Reviewing nanobody mutations against an N-acetyltransferase domain-containing protein

The target is an N-acetyltransferase domain-containing protein.

Target sequence: MQKQRAAAGNSNRNPSRVATVQRGSGPGSVVLRRFDPSLDSYEQLTAMLHRAFAKLGMMGLNCLCVGQTSSATRKRARSGDCFVAVCGGEVVGTMTLYARDAESLCEHYRVENVATLRQFGVEPAWQSRGIGKSLIAFAEHWAATRGYAQLALDTPYPATHLLDFYRSQGFRMVDVMRFPDRDYDSAILSKPPVAARTLASWSRRLELPCPTFPRAA

Starting nanobody: EVQLQASGGGLVQAGGSLRLSCAASGSIISLLRMAWYRQSPGKERELVAKSLGDYKFYADSVKGRFTISNDAAKNTVDLQMNSLKPEDTAVYYCNALARPKGLPPNQGQDVWGQGTQVTVSS

A model of the two together, with the target as the first chain:
Amino acid sequence: MQKQRAAAGNSNRNPSRVATVQRGSGPGSVVLRRFDPSLDSYEQLTAMLHRAFAKLGMMGLNCLCVGQTSSATRKRARSGDCFVAVCGGEVVGTMTLYARDAESLCEHYRVENVATLRQFGVEPAWQSRGIGKSLIAFAEHWAATRGYAQLALDTPYPATHLLDFYRSQGFRMVDVMRFPDRDYDSAILSKPPVAARTLASWSRRLELPCPTFPRAA
Amino acid sequence: EVQLQASGGGLVQAGGSLRLSCAASGSIISLLRMAWYRQSPGKERELVAKSLGDYKFYADSVKGRFTISNDAAKNTVDLQMNSLKPEDTAVYYCNALARPKGLPPNQGQDVWGQGTQVTVSS
């Protein structure tokens, strides 16, 4: 399982402007980059999120991403820093990163040095191939380089498969609470983020063969 | 229907100790998270301590002086308050996320007790 990562090894040689997250994007590789409205579609992102969250919906959990509109996806993505994982022109994963949420009902999210990860999903056919782990690793780098002491997220408390996954990534549960209009309790998970040299070569570690699915645009 | 009853408040000299207790009653399957909050005059209510399984949290202002503990057999959570300061004067509230009998396993009930006054004189 050399490249397998639940859900979703450097040199910092010649990074373009140091800030670029895209390099080595050839056919058959997965590249992580910012969402770009000239390349990407909020409608397609929403459809992927609906598929990624469908299992939670079948468990009876009314997570926003189970059925949210593309307008809601856009609003949420634009209020943070939205990233996508792309293979062959197709978005196969996404996440949105946020600074402090001073207005949250979640006490942990109101802490000044806590960043959050939301709208996090991986296309079901691409799950268990390391994309989710790679998105989290990038989120940790993003948070650590910005001086956050914690990277946090929430997930349904009954979704034990997700709790197990996040625990395997070093998150621990710091609260359980119920957000408005949810029919489930949420686990609040948090970890100290790591800025690692491995993210300077991150795109090369995500160059997975694209499957021959009939999803080519 | 879950209810919380807080007790143990009172008047104490600075440097002294008090133990607050919060008992949950009603048809309860489990308590998922228990907490103590306090509210001083003119201030917003603040989290003092929280217990969630093995995880415990303390506000910086009380670390090393306060200890939260719970007794699952009695459905109680206590707050041992040592080395009390006049700044600790507040109404203390217990709070819990409880799972009462008859609710789906994925839903808890957020319950608040009545406050108990703690006054620390100099």

Every structure and outcome described here is a computational prediction about the binding interface, and none has been measured.

The first mutant is L97→E/G108→N, both in CDR3, and I'd call it a heavy loser for predicted binding. In the starting design, which serves as the baseline, binder L97 rests against target V176 and the backbone of binder G108 hydrogen-bonds to target D185. The mutant has no reliable pose. A charge beside a hydrophobic valine is a plausible cost, but the two mutations cannot be separated.

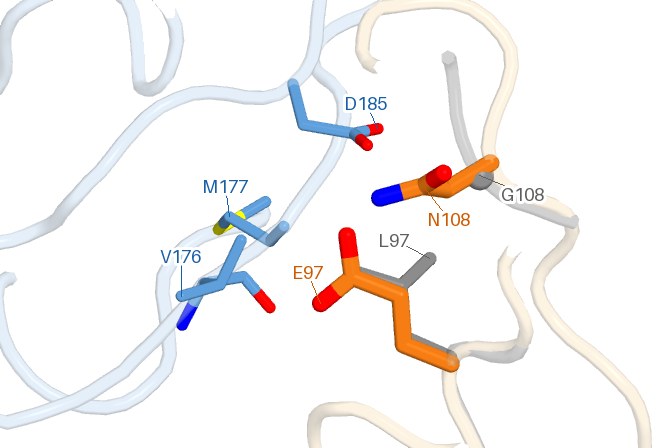
L97→E/G108→N laid onto the baseline pose near target V176, M177 and D185, with old side chains gray, new ones orange and target residues blue. Here and below, any dashes link polar atoms that lie close in one sampled model; only those that persist from model to model count as bonds in the text.

Predicted affinity for R33→Y/N106→R: a steep decline from the baseline. Binder R33 in CDR1 forms a salt bridge with target D175, while binder N106 in CDR3 touches target P158 and hydrogen-bonds to the target backbone at D183 and D185. No dependable complex emerges. Tyrosine cannot supply the positive charge, and the longer side chain at 106 may also fit poorly.

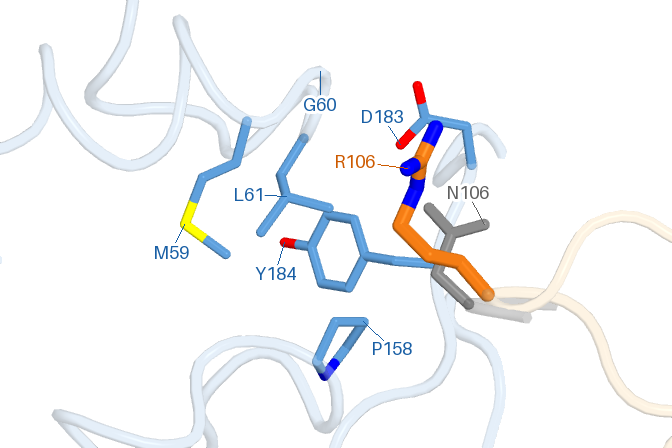
N106→R with target M59, G60, L61, P158, D183 and Y184.

L52→M/Y55→N, in CDR2, is predicted to disfavor complex formation. Binder L52 lies along the target strand from M173 to V176, and binder Y55 covers target R172 and V174. The mutant's placement is uncertain, but a small polar asparagine and a more flexible methionine may cover this strand less well.

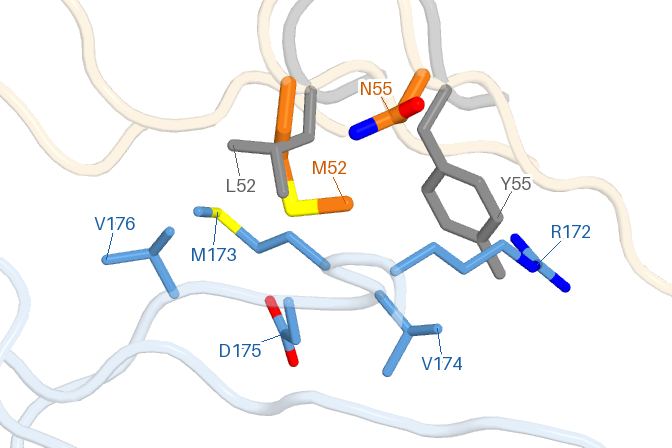
L52→M/Y55→N with target R172 through V176.

The binder is next altered by Y55→I alone, and its modelled grip loosens. No trustworthy pose shows what replaces the tyrosine's contacts with target R172 and V174. Hydrophobicity alone seems insufficient here, perhaps because the short, branched isoleucine has an unsuitable shape.

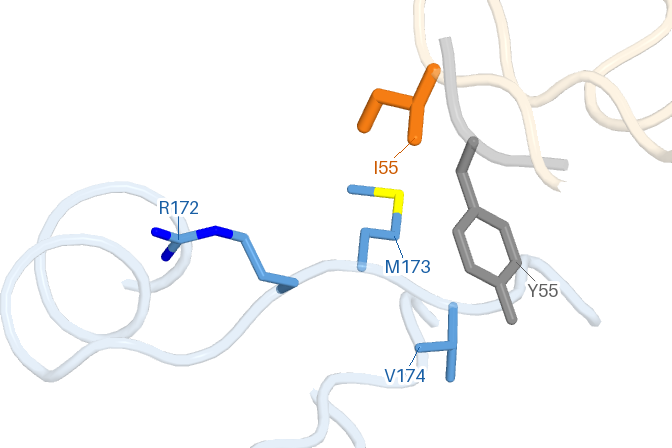
Y55→I with target R172, M173 and V174.

I'd call R33→S a loser for predicted binding, by a wide margin. The complex cannot be modelled with confidence, and a short, neutral serine cannot reproduce the salt bridge to target D175. As a lone mutation, it suggests that binder position 33 needs a positive charge with some reach.

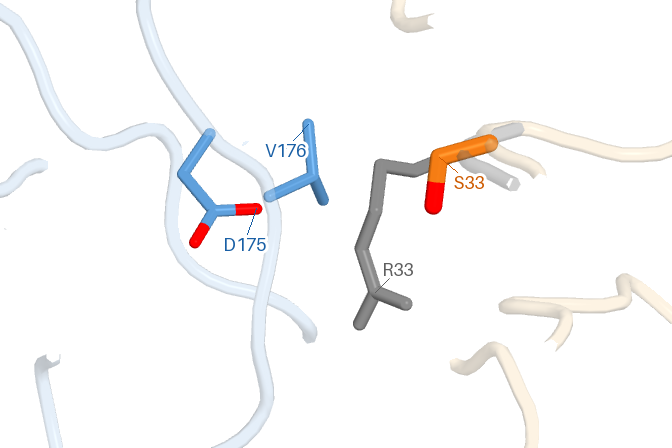
R33→S laid onto the baseline pose beside target D175 and V176.

Expected affinity for L97→G/Q107→I: far below the baseline, with no settled pose. Glycine removes the side chain that meets target V176. Binder Q107, also in CDR3, leans on target D183 and hydrogen-bonds to its backbone, a bond that an isoleucine side chain cannot make. Either loss could matter.

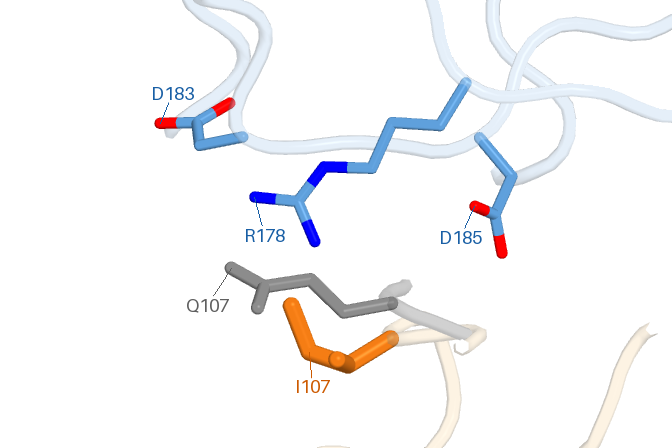
Q107→I laid onto the baseline pose beside target R178, D183 and D185.

L97→Q alone is predicted to strongly disfavor complex formation. Glutamine is close to leucine in size but brings a polar amide to the spot facing target V176. Although its contacts are unresolved, the natural inference is that this spot needs a nonpolar side chain.

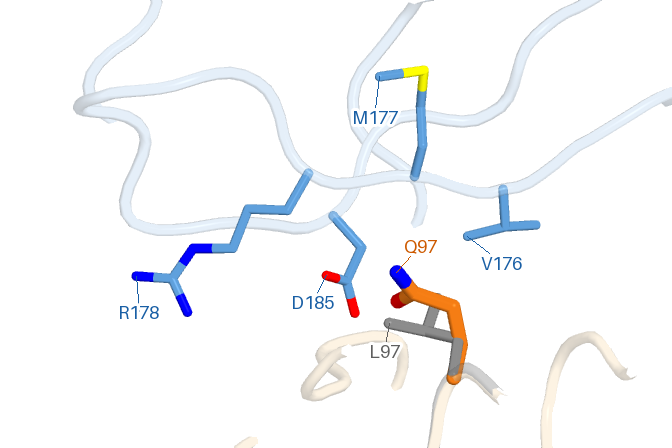
L97→Q laid onto the baseline pose beside target V176, M177, R178 and D185.

With Y55→F/G108→V, the binder's predicted grip becomes much looser and its pose uncertain. Phenylalanine keeps the ring that meets target R172 and V174, losing only the hydroxyl. Valine may crowd or stiffen the loop where it bonds to target D185, though neither mutation is tested alone.

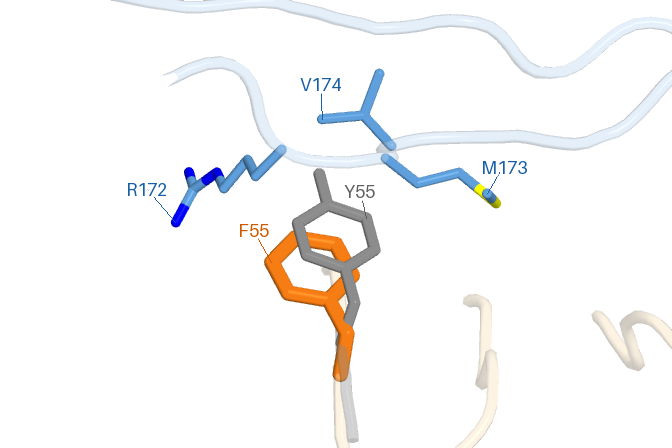
Y55→F laid onto the baseline pose beside target R172, M173 and V174.

I'd rate Y55→H/G108→D a major loss for predicted binding. Histidine offers target R172 and V174 a smaller, more polar ring, and aspartate would bring a negative charge close to target D185. Repulsion is a reasonable guess, but there is no convincing pose to confirm it.

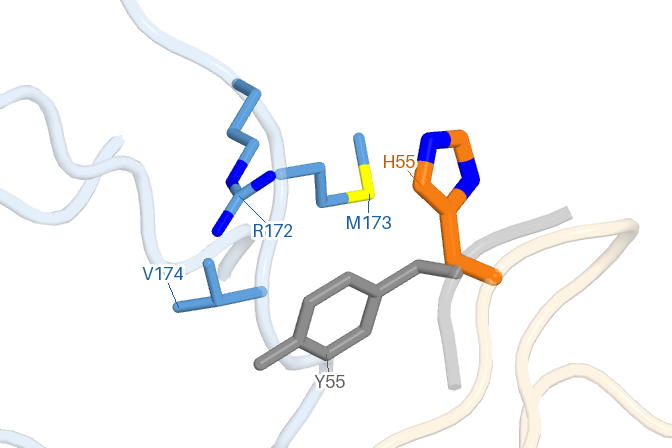
Y55→H laid onto the baseline pose beside target R172, M173 and V174.

Predicted affinity for Y55→M/G108→S: an improvement, making this mutant the baseline. Binder M55 sits against target M173 in place of R172 and V174. Binder S108 hydrogen-bonds to target D185 through its side chain and to target R178 through its backbone. Binder F57 also gains contact with target V174, and binder Q107 with target R178. A small hydroxyl suits a carboxylate partner and methionine suits a hydrophobic neighbor, so either mutation could contribute.

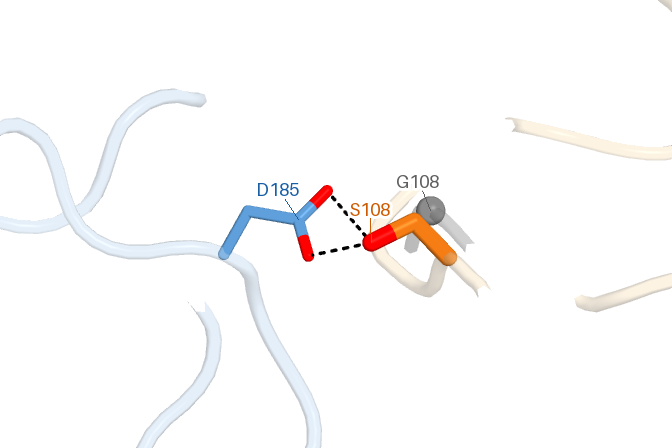
G108→S with target D185.

L52→N/R99→P is expected to weigh heavily against complex formation, and it yields no reliable pose. Asparagine makes binder position 52 polar where leucine covers target M173 through V176. Binder R99 in CDR3 only grazes target D185, but proline could reshape the loop around it.

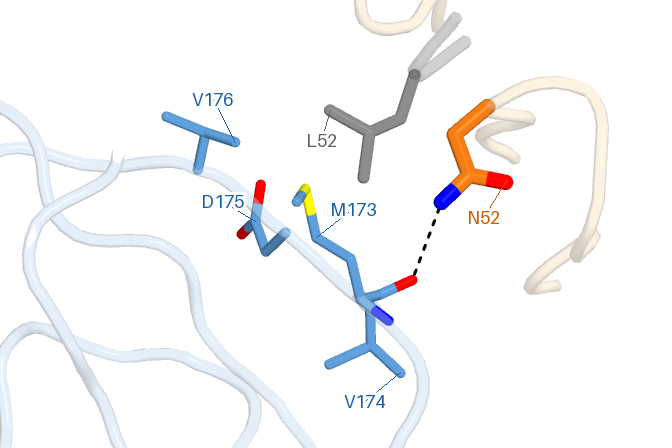
L52→N with target M173, V174, D175 and V176.

The binder is altered by L97→R/S108→D, and its computed grip slackens sharply. The new contacts cannot be assigned. Arginine would put a charge against target V176, while aspartate would replace the hydroxyl bonded to target D185 with a like charge. Both are plausible penalties.

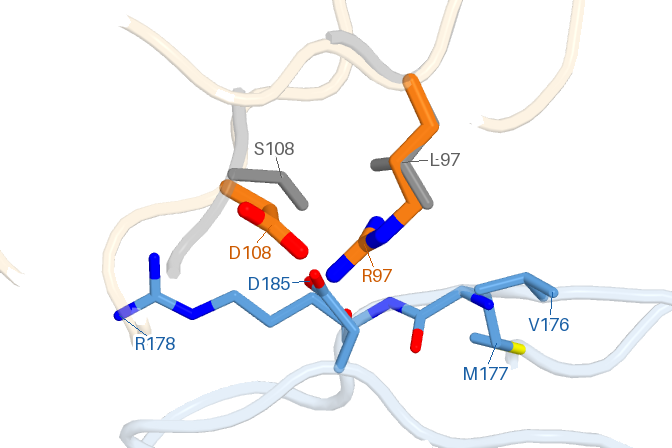
L97→R/S108→D laid onto the baseline pose beside target V176, M177, R178 and D185.

I'd call L31→I, in CDR1, a winner for predicted binding, and it joins the baseline. Neither leucine nor isoleucine makes a consistent contact with the target, so the contacts do not explain the gain.

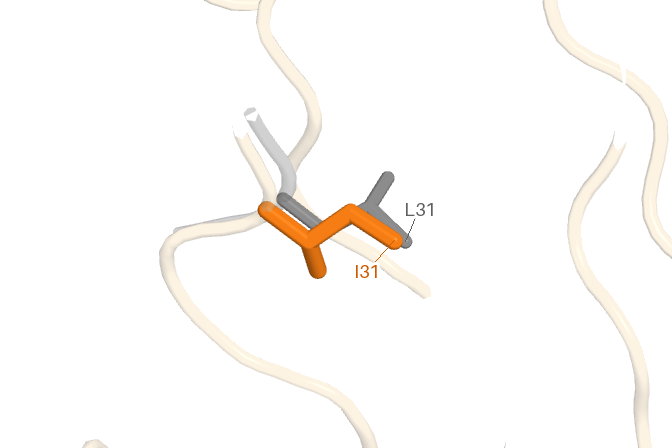
L31→I, with no target residue near enough to draw.

Modelled affinity for Q107→E/S108→G: a large drop from the baseline, without a credible pose. At this stage binder Q107 hydrogen-bonds to target R178 and the D183 backbone, and binder S108 to target R178 and D185. Glutamate might pair with the arginine, but it loses the amide donor and sits near two target aspartates. Returning to glycine also removes the serine hydroxyl.

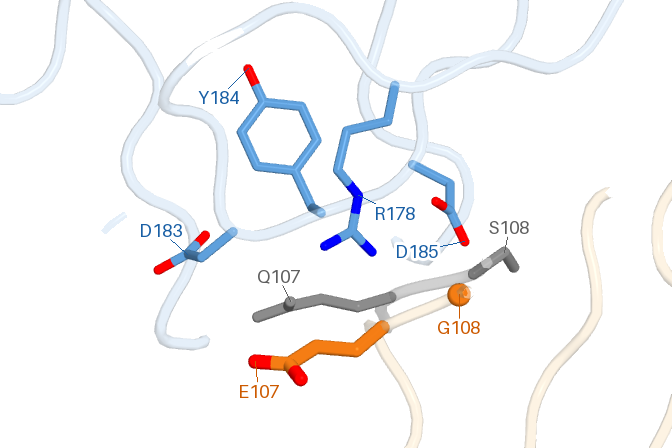
Q107→E/S108→G with target R178, D183, Y184 and D185.

R33→K/L97→F is predicted to favor complex formation, and both mutations carry forward. Binder K33 retains the salt bridge to target D175 and a hydrogen bond to the target V176 backbone, and adds packing against that valine. Where leucine meets only V176, binder F97 also reaches target M177, R178 and D185. Binder N106 loses a contact with target Y184, and binder Q107 its hydrogen bond to target R178. The broader packing probably outweighs these losses, though the credit belongs to the pair.

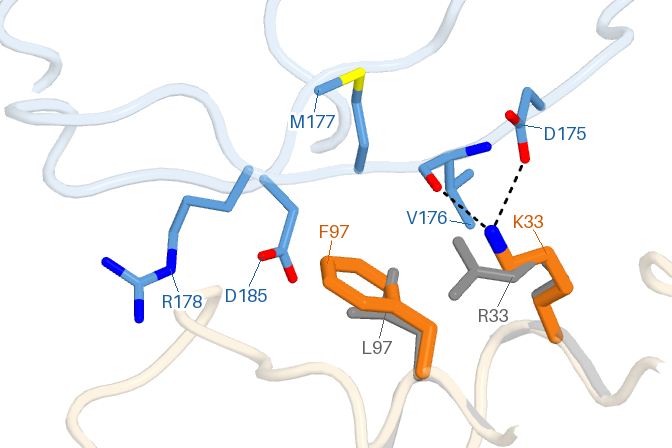
R33→K/L97→F with target D175 through R178 and D185.

After L32→D/L52→I, the binder's predicted hold is far weaker. Binder position 32 in CDR1 still touches target Y157, but now places a negative charge near target D185. Binder I52 keeps contact with target V174 and D175 while losing M173 and V176. Repulsion and reduced strand coverage may both contribute.

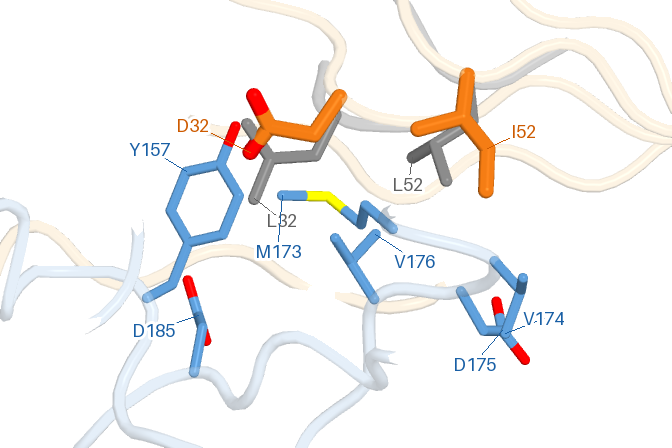
L32→D/L52→I with target Y157, M173 through V176, and D185.

I'd call L52→F/Q107→A a big loser for predicted binding. Binder F52 meets target M173 through D175 but no longer V176. Binder A107 still touches target R178 but gives up both the packing and the hydrogen bond at target D183. Binder N106 regains contact with target Y184, apparently too little to compensate.

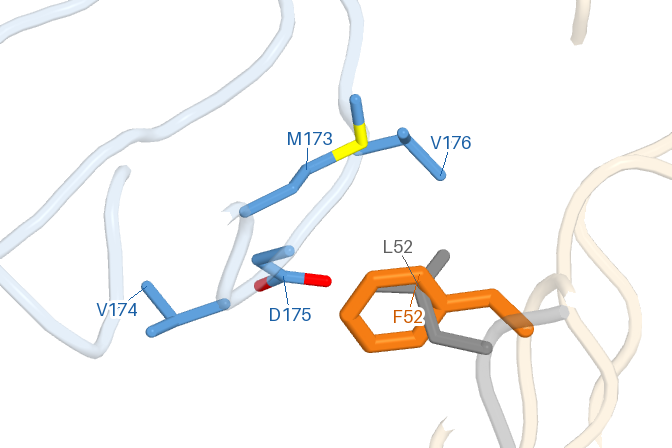
L52→F with target M173, V174, D175 and V176.

The best design overall carries L31→I/R33→K/Y55→M/L97→F/G108→S. It is predicted to bind far better than the starting nanobody, and its interface is modelled with confidence.

Final sequence: EVQLQASGGGLVQAGGSLRLSCAASGSIISILKMAWYRQSPGKERELVAKSLGDMKFYADSVKGRFTISNDAAKNTVDLQMNSLKPEDTAVYYCNAFARPKGLPPNQSQDVWGQGTQVTVSS

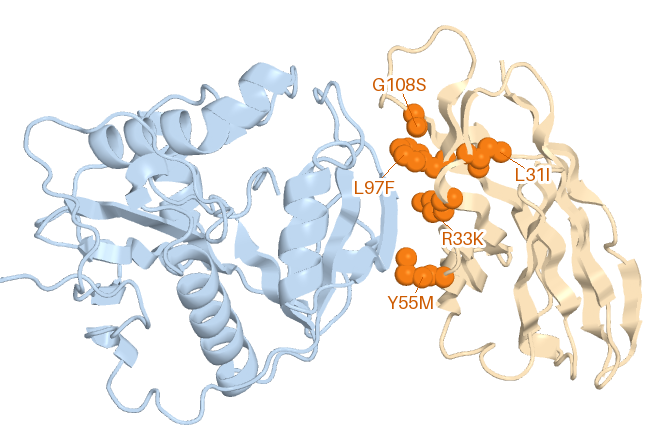
The whole final complex, with the target pale blue, the binder pale orange and side chains that differ from the start as orange spheres.

The predictions favor a binder that covers the target strand from M173 to M177 with nonpolar side chains and meets target D175 with positive charge. Binder L52, M55, F57 and F97 provide the cover, while binder K33 and K50 provide salt bridges and hydrogen bonds to the target backbone. Position 33 accepts arginine or lysine, and position 97 leucine or phenylalanine, with lysine and phenylalanine preferred as a pair. Every mutant that replaces binder L52 fares worse, although each carries a second mutation.

At the target loop residues R178, D183 and D185, the predictions favor neutral hydrogen-bonding partners: binder N106, Q107 and a small S108. Binder L32 against target Y157 and framework Y37 bonded to target E107 complete the interface, and binder I31 is preferred for reasons the contacts leave open.

The clearest things to avoid in the binder, each shown by a lone mutation, are a short neutral residue at 33, a polar residue at 97 and isoleucine at 55. The paired mutants also argue, less directly, against acidic side chains at binder positions 32, 107 and 108, close to the target's own D183 and D185.